Minibinder variants against a Myxococcota RibD domain protein

The target is the riboflavin biosynthesis protein RibD domain-containing protein from Myxococcota.

Target sequence: MGLLTFGLNVTLDGCIDHTQGIVDDELHDYWTQLMEQSGAMLFGRNTYELMEGAWPAVARDEKAPRAMREWAQKLEAKAKYVVSGSRSKFPWQNTIKVEGDLREAISALKVKTAKGVLVGAPKLATALEELGLIDEYRIVVHPIISGRGPTLFHGLSSARHLELLSTQRFKSGVQALHFRRKAG

Starting binder sequence: HKLTKEEKEEIEYYEKIWEKKEAEFHKKYPNMFLHVYFHKGRYLIILMPPISLGAPEPWDGFRVYKLDTTNPKEVLKILLEVIKEYEKEQ

All structures and binding outcomes here are computed predictions, and none has been checked by experiment.

The first variant changes binder methionine 48 to serine, glycine 54 to tryptophan, phenylalanine 62 to leucine and valine 64 to methionine. Met48 rests on target Trp55 and Met68, Gly54 grazes target Trp31 and Trp71, and Phe62 and Val64 together cover target Leu50, Gly53 and Ala54. After these mutations, the binder is predicted to bind far more loosely. No reliable pose emerges, so contacts cannot single out a cause.

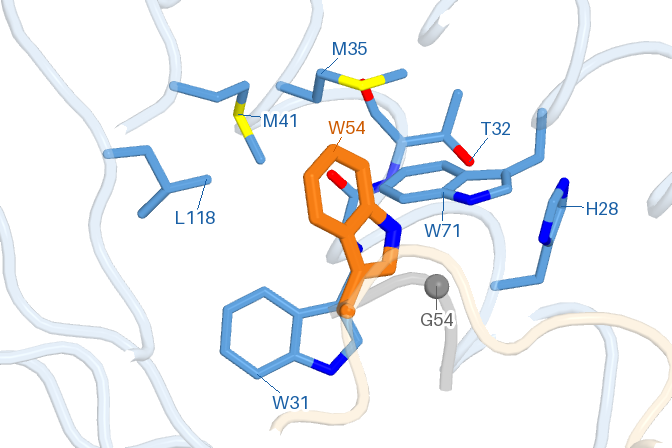
Glycine 54 to tryptophan, overlaid on the starting pose, with the old residue gray, the new one orange and target residues including Trp31 and Trp71 blue. Here and below, any dashes link polar atoms that lie close in one sampled model; the description keeps to bonds found in a majority of the models.

Binder tyrosine 37, which lies against target Ala57, Val58 and Asp61, is changed to threonine. This is predicted to enhance affinity greatly, and the variant becomes the best design so far. Thr37 hydrogen-bonds to target Asp61 and the pose shifts. Binder Glu15 gains a salt bridge to target Lys63, binder Asn31 bonds to the backbone of target Thr19, and binder Asp60 escapes the like charge of target Asp17. The smaller side chain probably lets the binder settle more favorably.

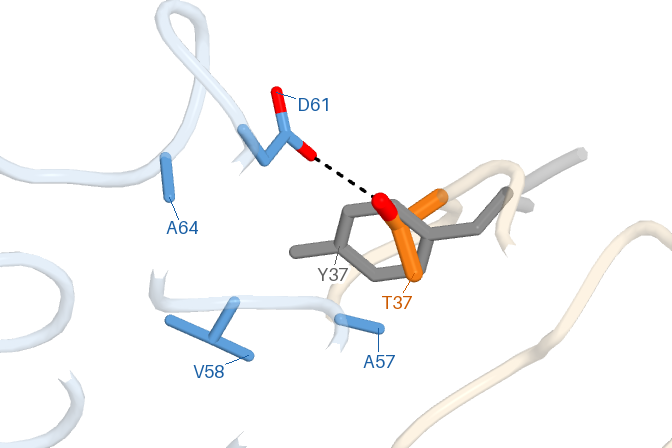
Tyrosine 37 to threonine, with target Ala57, Val58, Asp61 and Ala64.

Leucine 53 to phenylalanine alters a binder loop residue that now touches target Gly7, Trp31 and Leu118. The variant is predicted to be on par with the best design so far and is not kept. The ring reaches target Trp31, Met41, Trp71 and Leu118, apparently trading one hydrophobic fit for another.

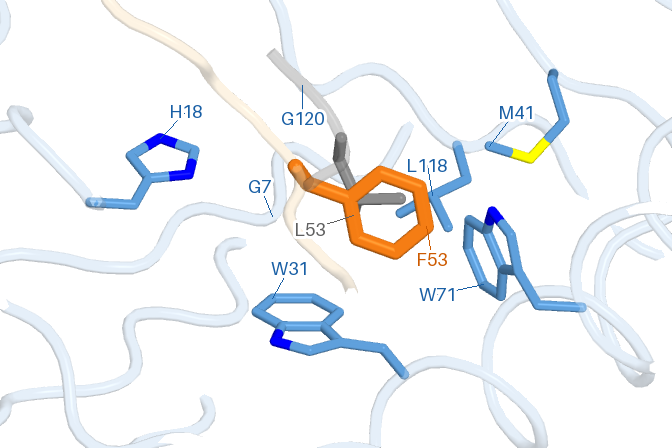
Leucine 53 to phenylalanine, with target Trp31, Met41, Trp71 and Leu118.

Proline 30 to phenylalanine replaces a binder loop residue that only brushes target Val23. After this mutation, the binder is expected to bind as before, so proline stays. Phe30 finds no lasting contact with the target, which may explain the indifference.

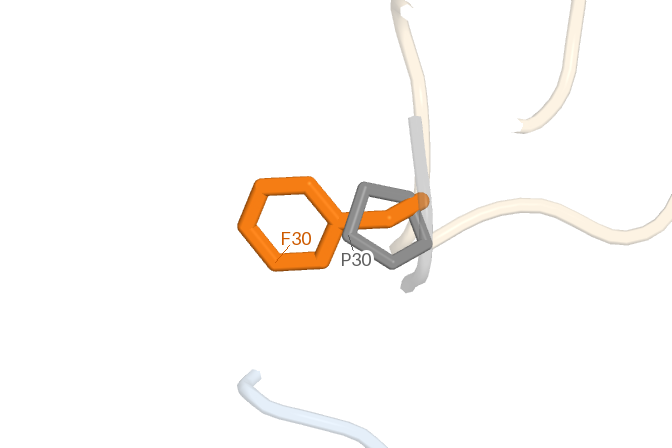
Proline 30 to phenylalanine, with no target residue near enough to draw.

Binder histidine 35 to glutamine is paired with glutamate 57 to glutamine. His35 hydrogen-bonds to target Asp61 and touches Lys63 and Ala64, while Glu57 skims target Asn46 and Lys123. The pair is predicted to reduce affinity and is dropped. In a shifted pose, Gln35 retains only target Ala64, and Gln57 hydrogen-bonds to target His18. Losing the Asp61 bond may matter, though either mutation could be responsible.

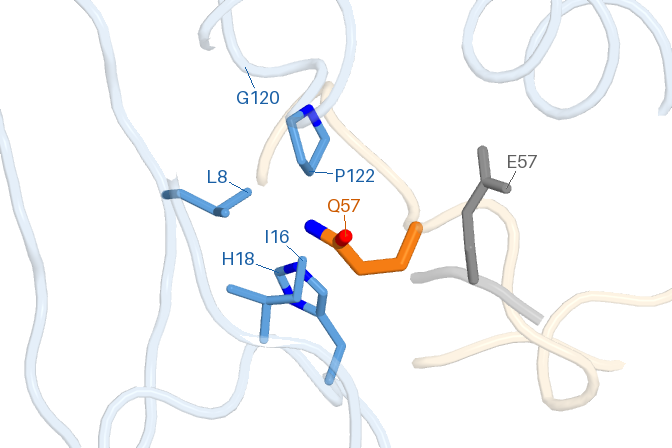
Glutamate 57 to glutamine, overlaid on the new pose, with target Ile16 and His18.

Binder leucine 44 to lysine comes with leucine 53 to lysine. Leu44, on the second strand, hardly reaches target Gly53 and Ala57, while Leu53 sits against target Gly7, Trp31 and Leu118. The result is a poorer predicted binder than the best design so far and is set aside. The pose moves, and Lys44 bonds to the backbone of target Gly53, but Lys53 leaves the hydrophobic patch, which plausibly disfavors a charge.

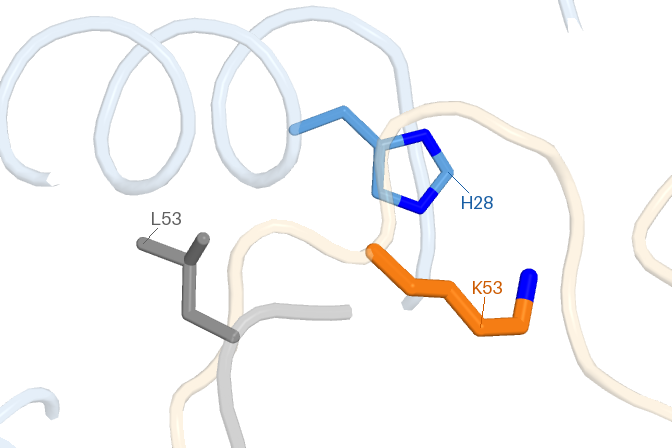
Leucine 53 to lysine, overlaid on the new pose, with target His28.

Another variant changes binder proline 30 to tyrosine and threonine 37 to tyrosine. Pro30 grazes target Val23, and Thr37 bonds to target Asp61. After these mutations, the binder is predicted to bind much more loosely, and neither is kept. Tyr30 makes no stable contact. Tyr37 still bonds to Asp61, but the pose shifts and binder Glu15 loses its salt bridge. Given the earlier single mutation at 37, bulk there is the likely cause.

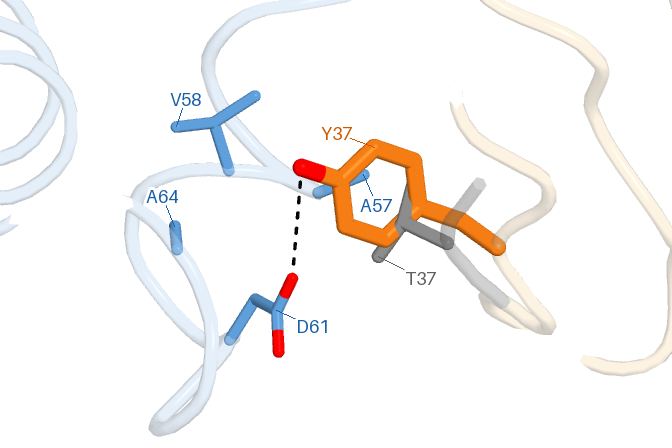
Threonine 37 to tyrosine, with target Ala57, Val58, Asp61 and Ala64.

Binder proline 30 to lysine is combined with valine 36 to arginine, tryptophan 59 to serine and phenylalanine 62 to serine. Pro30 and Val36 lightly touch target Val23 and Asp61 respectively, Trp59 has no steady partner, and Phe62 rests on target Leu50. The combination is predicted to enhance affinity and becomes the best design so far. Contacts at the mutated positions hardly change, while binder Met48 gains target Leu50 and binder His39 loses target Pro56. These differences do not clearly explain the gain.

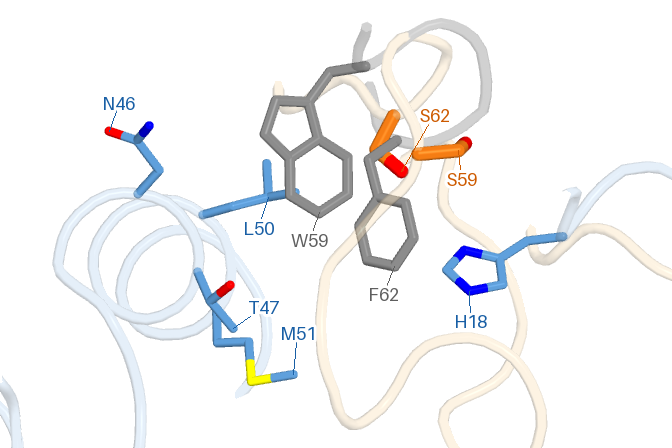
Tryptophan 59 to serine and phenylalanine 62 to serine, with target His18, Thr47 and Leu50.

Binder histidine 35 to arginine is paired with glutamate 57 to asparagine. His35 hydrogen-bonds to target Asp61, and Glu57 now bonds to target Thr47. The variant is modelled as a far poorer binder than the best design so far and is dropped. Arg35 forms a salt bridge with Asp61, while Asn57 bonds to the backbone of target Ile16 instead of Thr47. The new bonds seem not to compensate for the old ones.

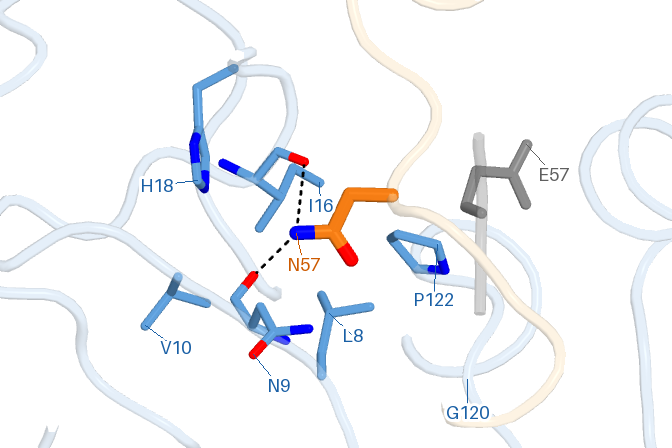
Glutamate 57 to asparagine, with target Asn9, Ile16 and His18.

One binder loop takes proline 50 to leucine, isoleucine 51 to phenylalanine, leucine 53 to phenylalanine and proline 58 to alanine. Pro50 touches target Val23 and Met68, Ile51 target Trp55 and Trp71, and Pro58 target Leu50. The Leu53 backbone now bonds to target Asn9 and His18. After these mutations, predicted binding is about the same, and none is kept. In a shifted pose, Phe51 takes over target Asn9 and His18 while Phe53 meets the tryptophans, an exchange of roles that may even out.

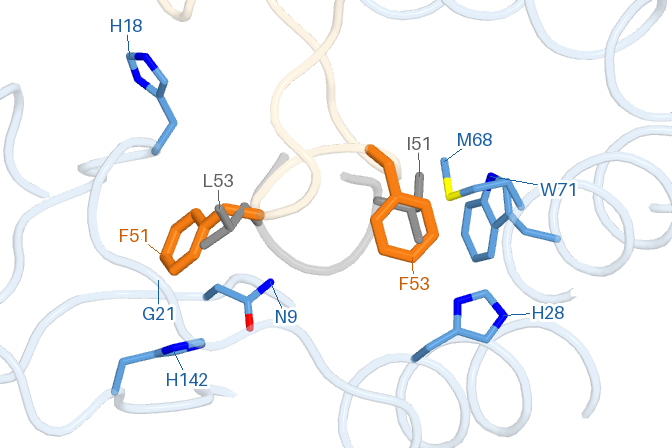
Isoleucine 51 and leucine 53 to phenylalanine, overlaid on the new pose, with target Asn9, His18 and Trp71.

Binder alanine 55 to serine comes with glutamate 57 to phenylalanine. Ala55 brushes target Thr47 and Met51, and Glu57 bonds to that threonine. The pair is predicted to reduce affinity and is set aside. Ser55 has no steady partner, while Phe57 nestles among target residues including Met41, Phe43 and Leu118. That packing may not repay the lost hydrogen bond, although the serine could also contribute.

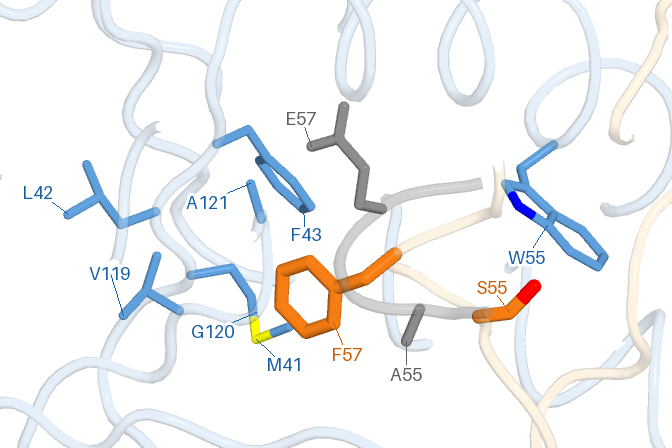
Glutamate 57 to phenylalanine and alanine 55 to serine, with target Met41, Phe43 and Trp55.

Binder phenylalanine 33 to methionine joins proline 49 to arginine, isoleucine 51 to alanine and leucine 53 to glutamine. Phe33 covers target Trp55, Val58, Pro65 and Met68. Pro49 touches target His18, Ile51 target Trp55 and Trp71, and the Leu53 side chain target Val23. Predicted binding is on par with the best design so far, which stands. Met33 and Ala51 touch less of the target, Arg49 keeps His18, and Gln53 bonds to the backbone of target Ile22. Gains and losses may cancel.

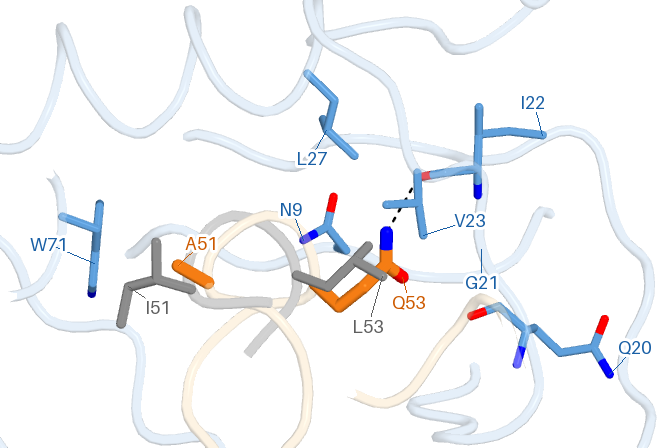
Leucine 53 to glutamine and isoleucine 51 to alanine, with target Ile22, Val23 and Trp71.

Binder arginine 36 to tyrosine is paired with isoleucine 51 to alanine. Arg36 grazes target Asp61, and Ile51 lies against target Trp55 and Trp71. After these mutations, the binder is predicted to bind tighter and becomes the best design so far. Tyr36 stays peripheral and Ala51 keeps both tryptophans, while binder His39 and Pro58 gain target Pro56 and Asn46 respectively. Alanine may let the loop sit more comfortably, but neither mutation is tested alone.

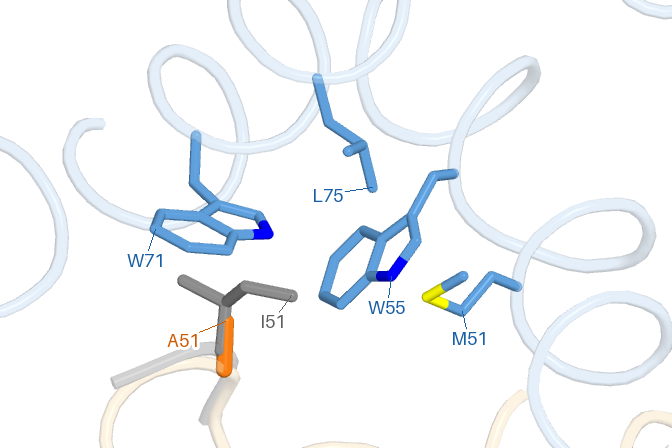
Isoleucine 51 to alanine, with target Met51, Trp55, Trp71 and Leu75.

Binder leucine 53 is changed to valine. The leucine touches target His18, Gly21 and Val23, and its backbone bonds to target Asn9 and His18. The mutation is predicted to be affinity-neutral and is not kept. Val53 retains the Asn9 bond and touches His18 and Val23, which appears to suffice.

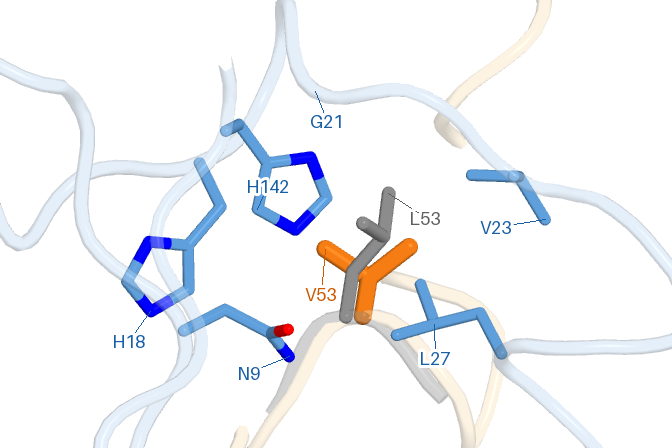
Leucine 53 to valine, with target Asn9, His18, Gly21 and Val23.

Binder glutamate 19 to arginine comes with glutamate 57 to tryptophan. Glu19, on the first helix, forms a salt bridge with target Lys63, and Glu57 bonds to target Thr47. The variant is expected to be a poorer binder than the best design so far and is dropped. Trp57 reaches target Met41, Phe43 and Leu118 and bonds to the backbone of target Gly7. Both original interactions disappear, and either loss could explain the decline.

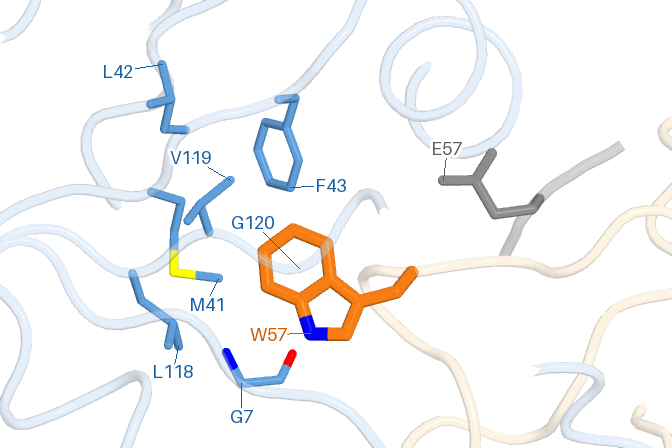
Glutamate 57 to tryptophan, overlaid on the new pose, with target Gly7, Met41, Phe43 and Leu118.

Binder histidine 35, which bonds to target Asp61 and touches Ala64, is changed to arginine on its own. After this mutation, the binder is predicted to bind more loosely, so histidine stays. Arg35 forms a salt bridge with Asp61, but binder Glu15 loses target Lys63, and binder Pro56 loses target Thr47 and Leu50. The longer side chain seems to disturb more than it adds.

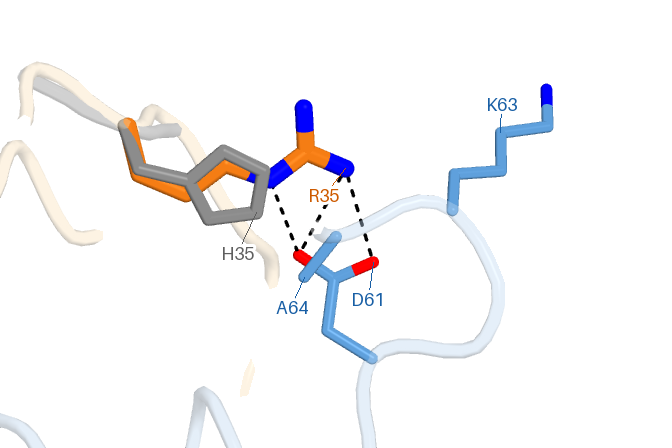
Histidine 35 to arginine, with target Asp61, Lys63 and Ala64.

The best design overall carries Lys30, Tyr36, Thr37, Ala51, Ser59 and Ser62. Its interface is confidently modelled, and it is predicted to bind far better than the starting binder.

Final binder sequence: HKLTKEEKEEIEYYEKIWEKKEAEFHKKYKNMFLHYTFHKGRYLIILMPPASLGAPEPSDGSRVYKLDTTNPKEVLKILLEVIKEYEKEQ

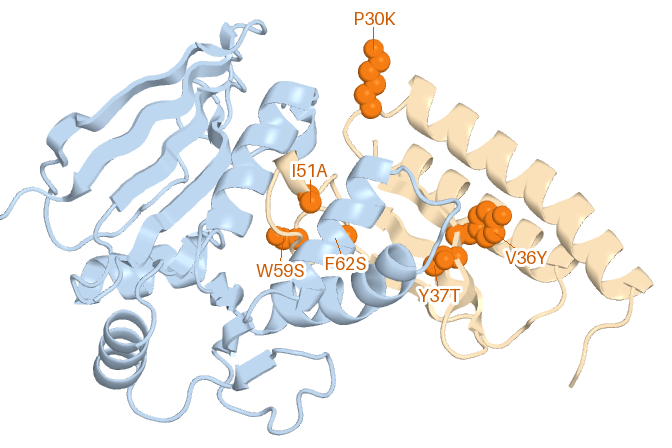
The final complex, with the target pale blue, the binder pale orange and side chains that differ from the start as orange spheres.

Against target Asp61, the predictions favor compact hydrogen-bonding residues on the binder's first strand, histidine at 35 and threonine at 37, both supported by single mutations. Binder Glu15 and Glu19 supply negative charge for target Lys63. Nonpolar binder residues Phe33, Ile46, Met48, Pro50 and Ala51 cover the target surface around Leu50, Ala54, Trp55, Met68 and Trp71. The binder loop attaches through backbone bonds at 52, 53 and 56, and position 53 accepts several uncharged side chains. Glutamate appears preferred at binder position 57, facing target Thr47, though every replacement came with another mutation. Binder positions 59 and 62 need no aromatic ring.

In the binder, the predictions disfavor tyrosine at 37, arginine at 35 and, less certainly, lysine at 53 or large aromatics at 57. A new salt bridge or extra packing can accompany weaker predicted binding when existing contacts are lost.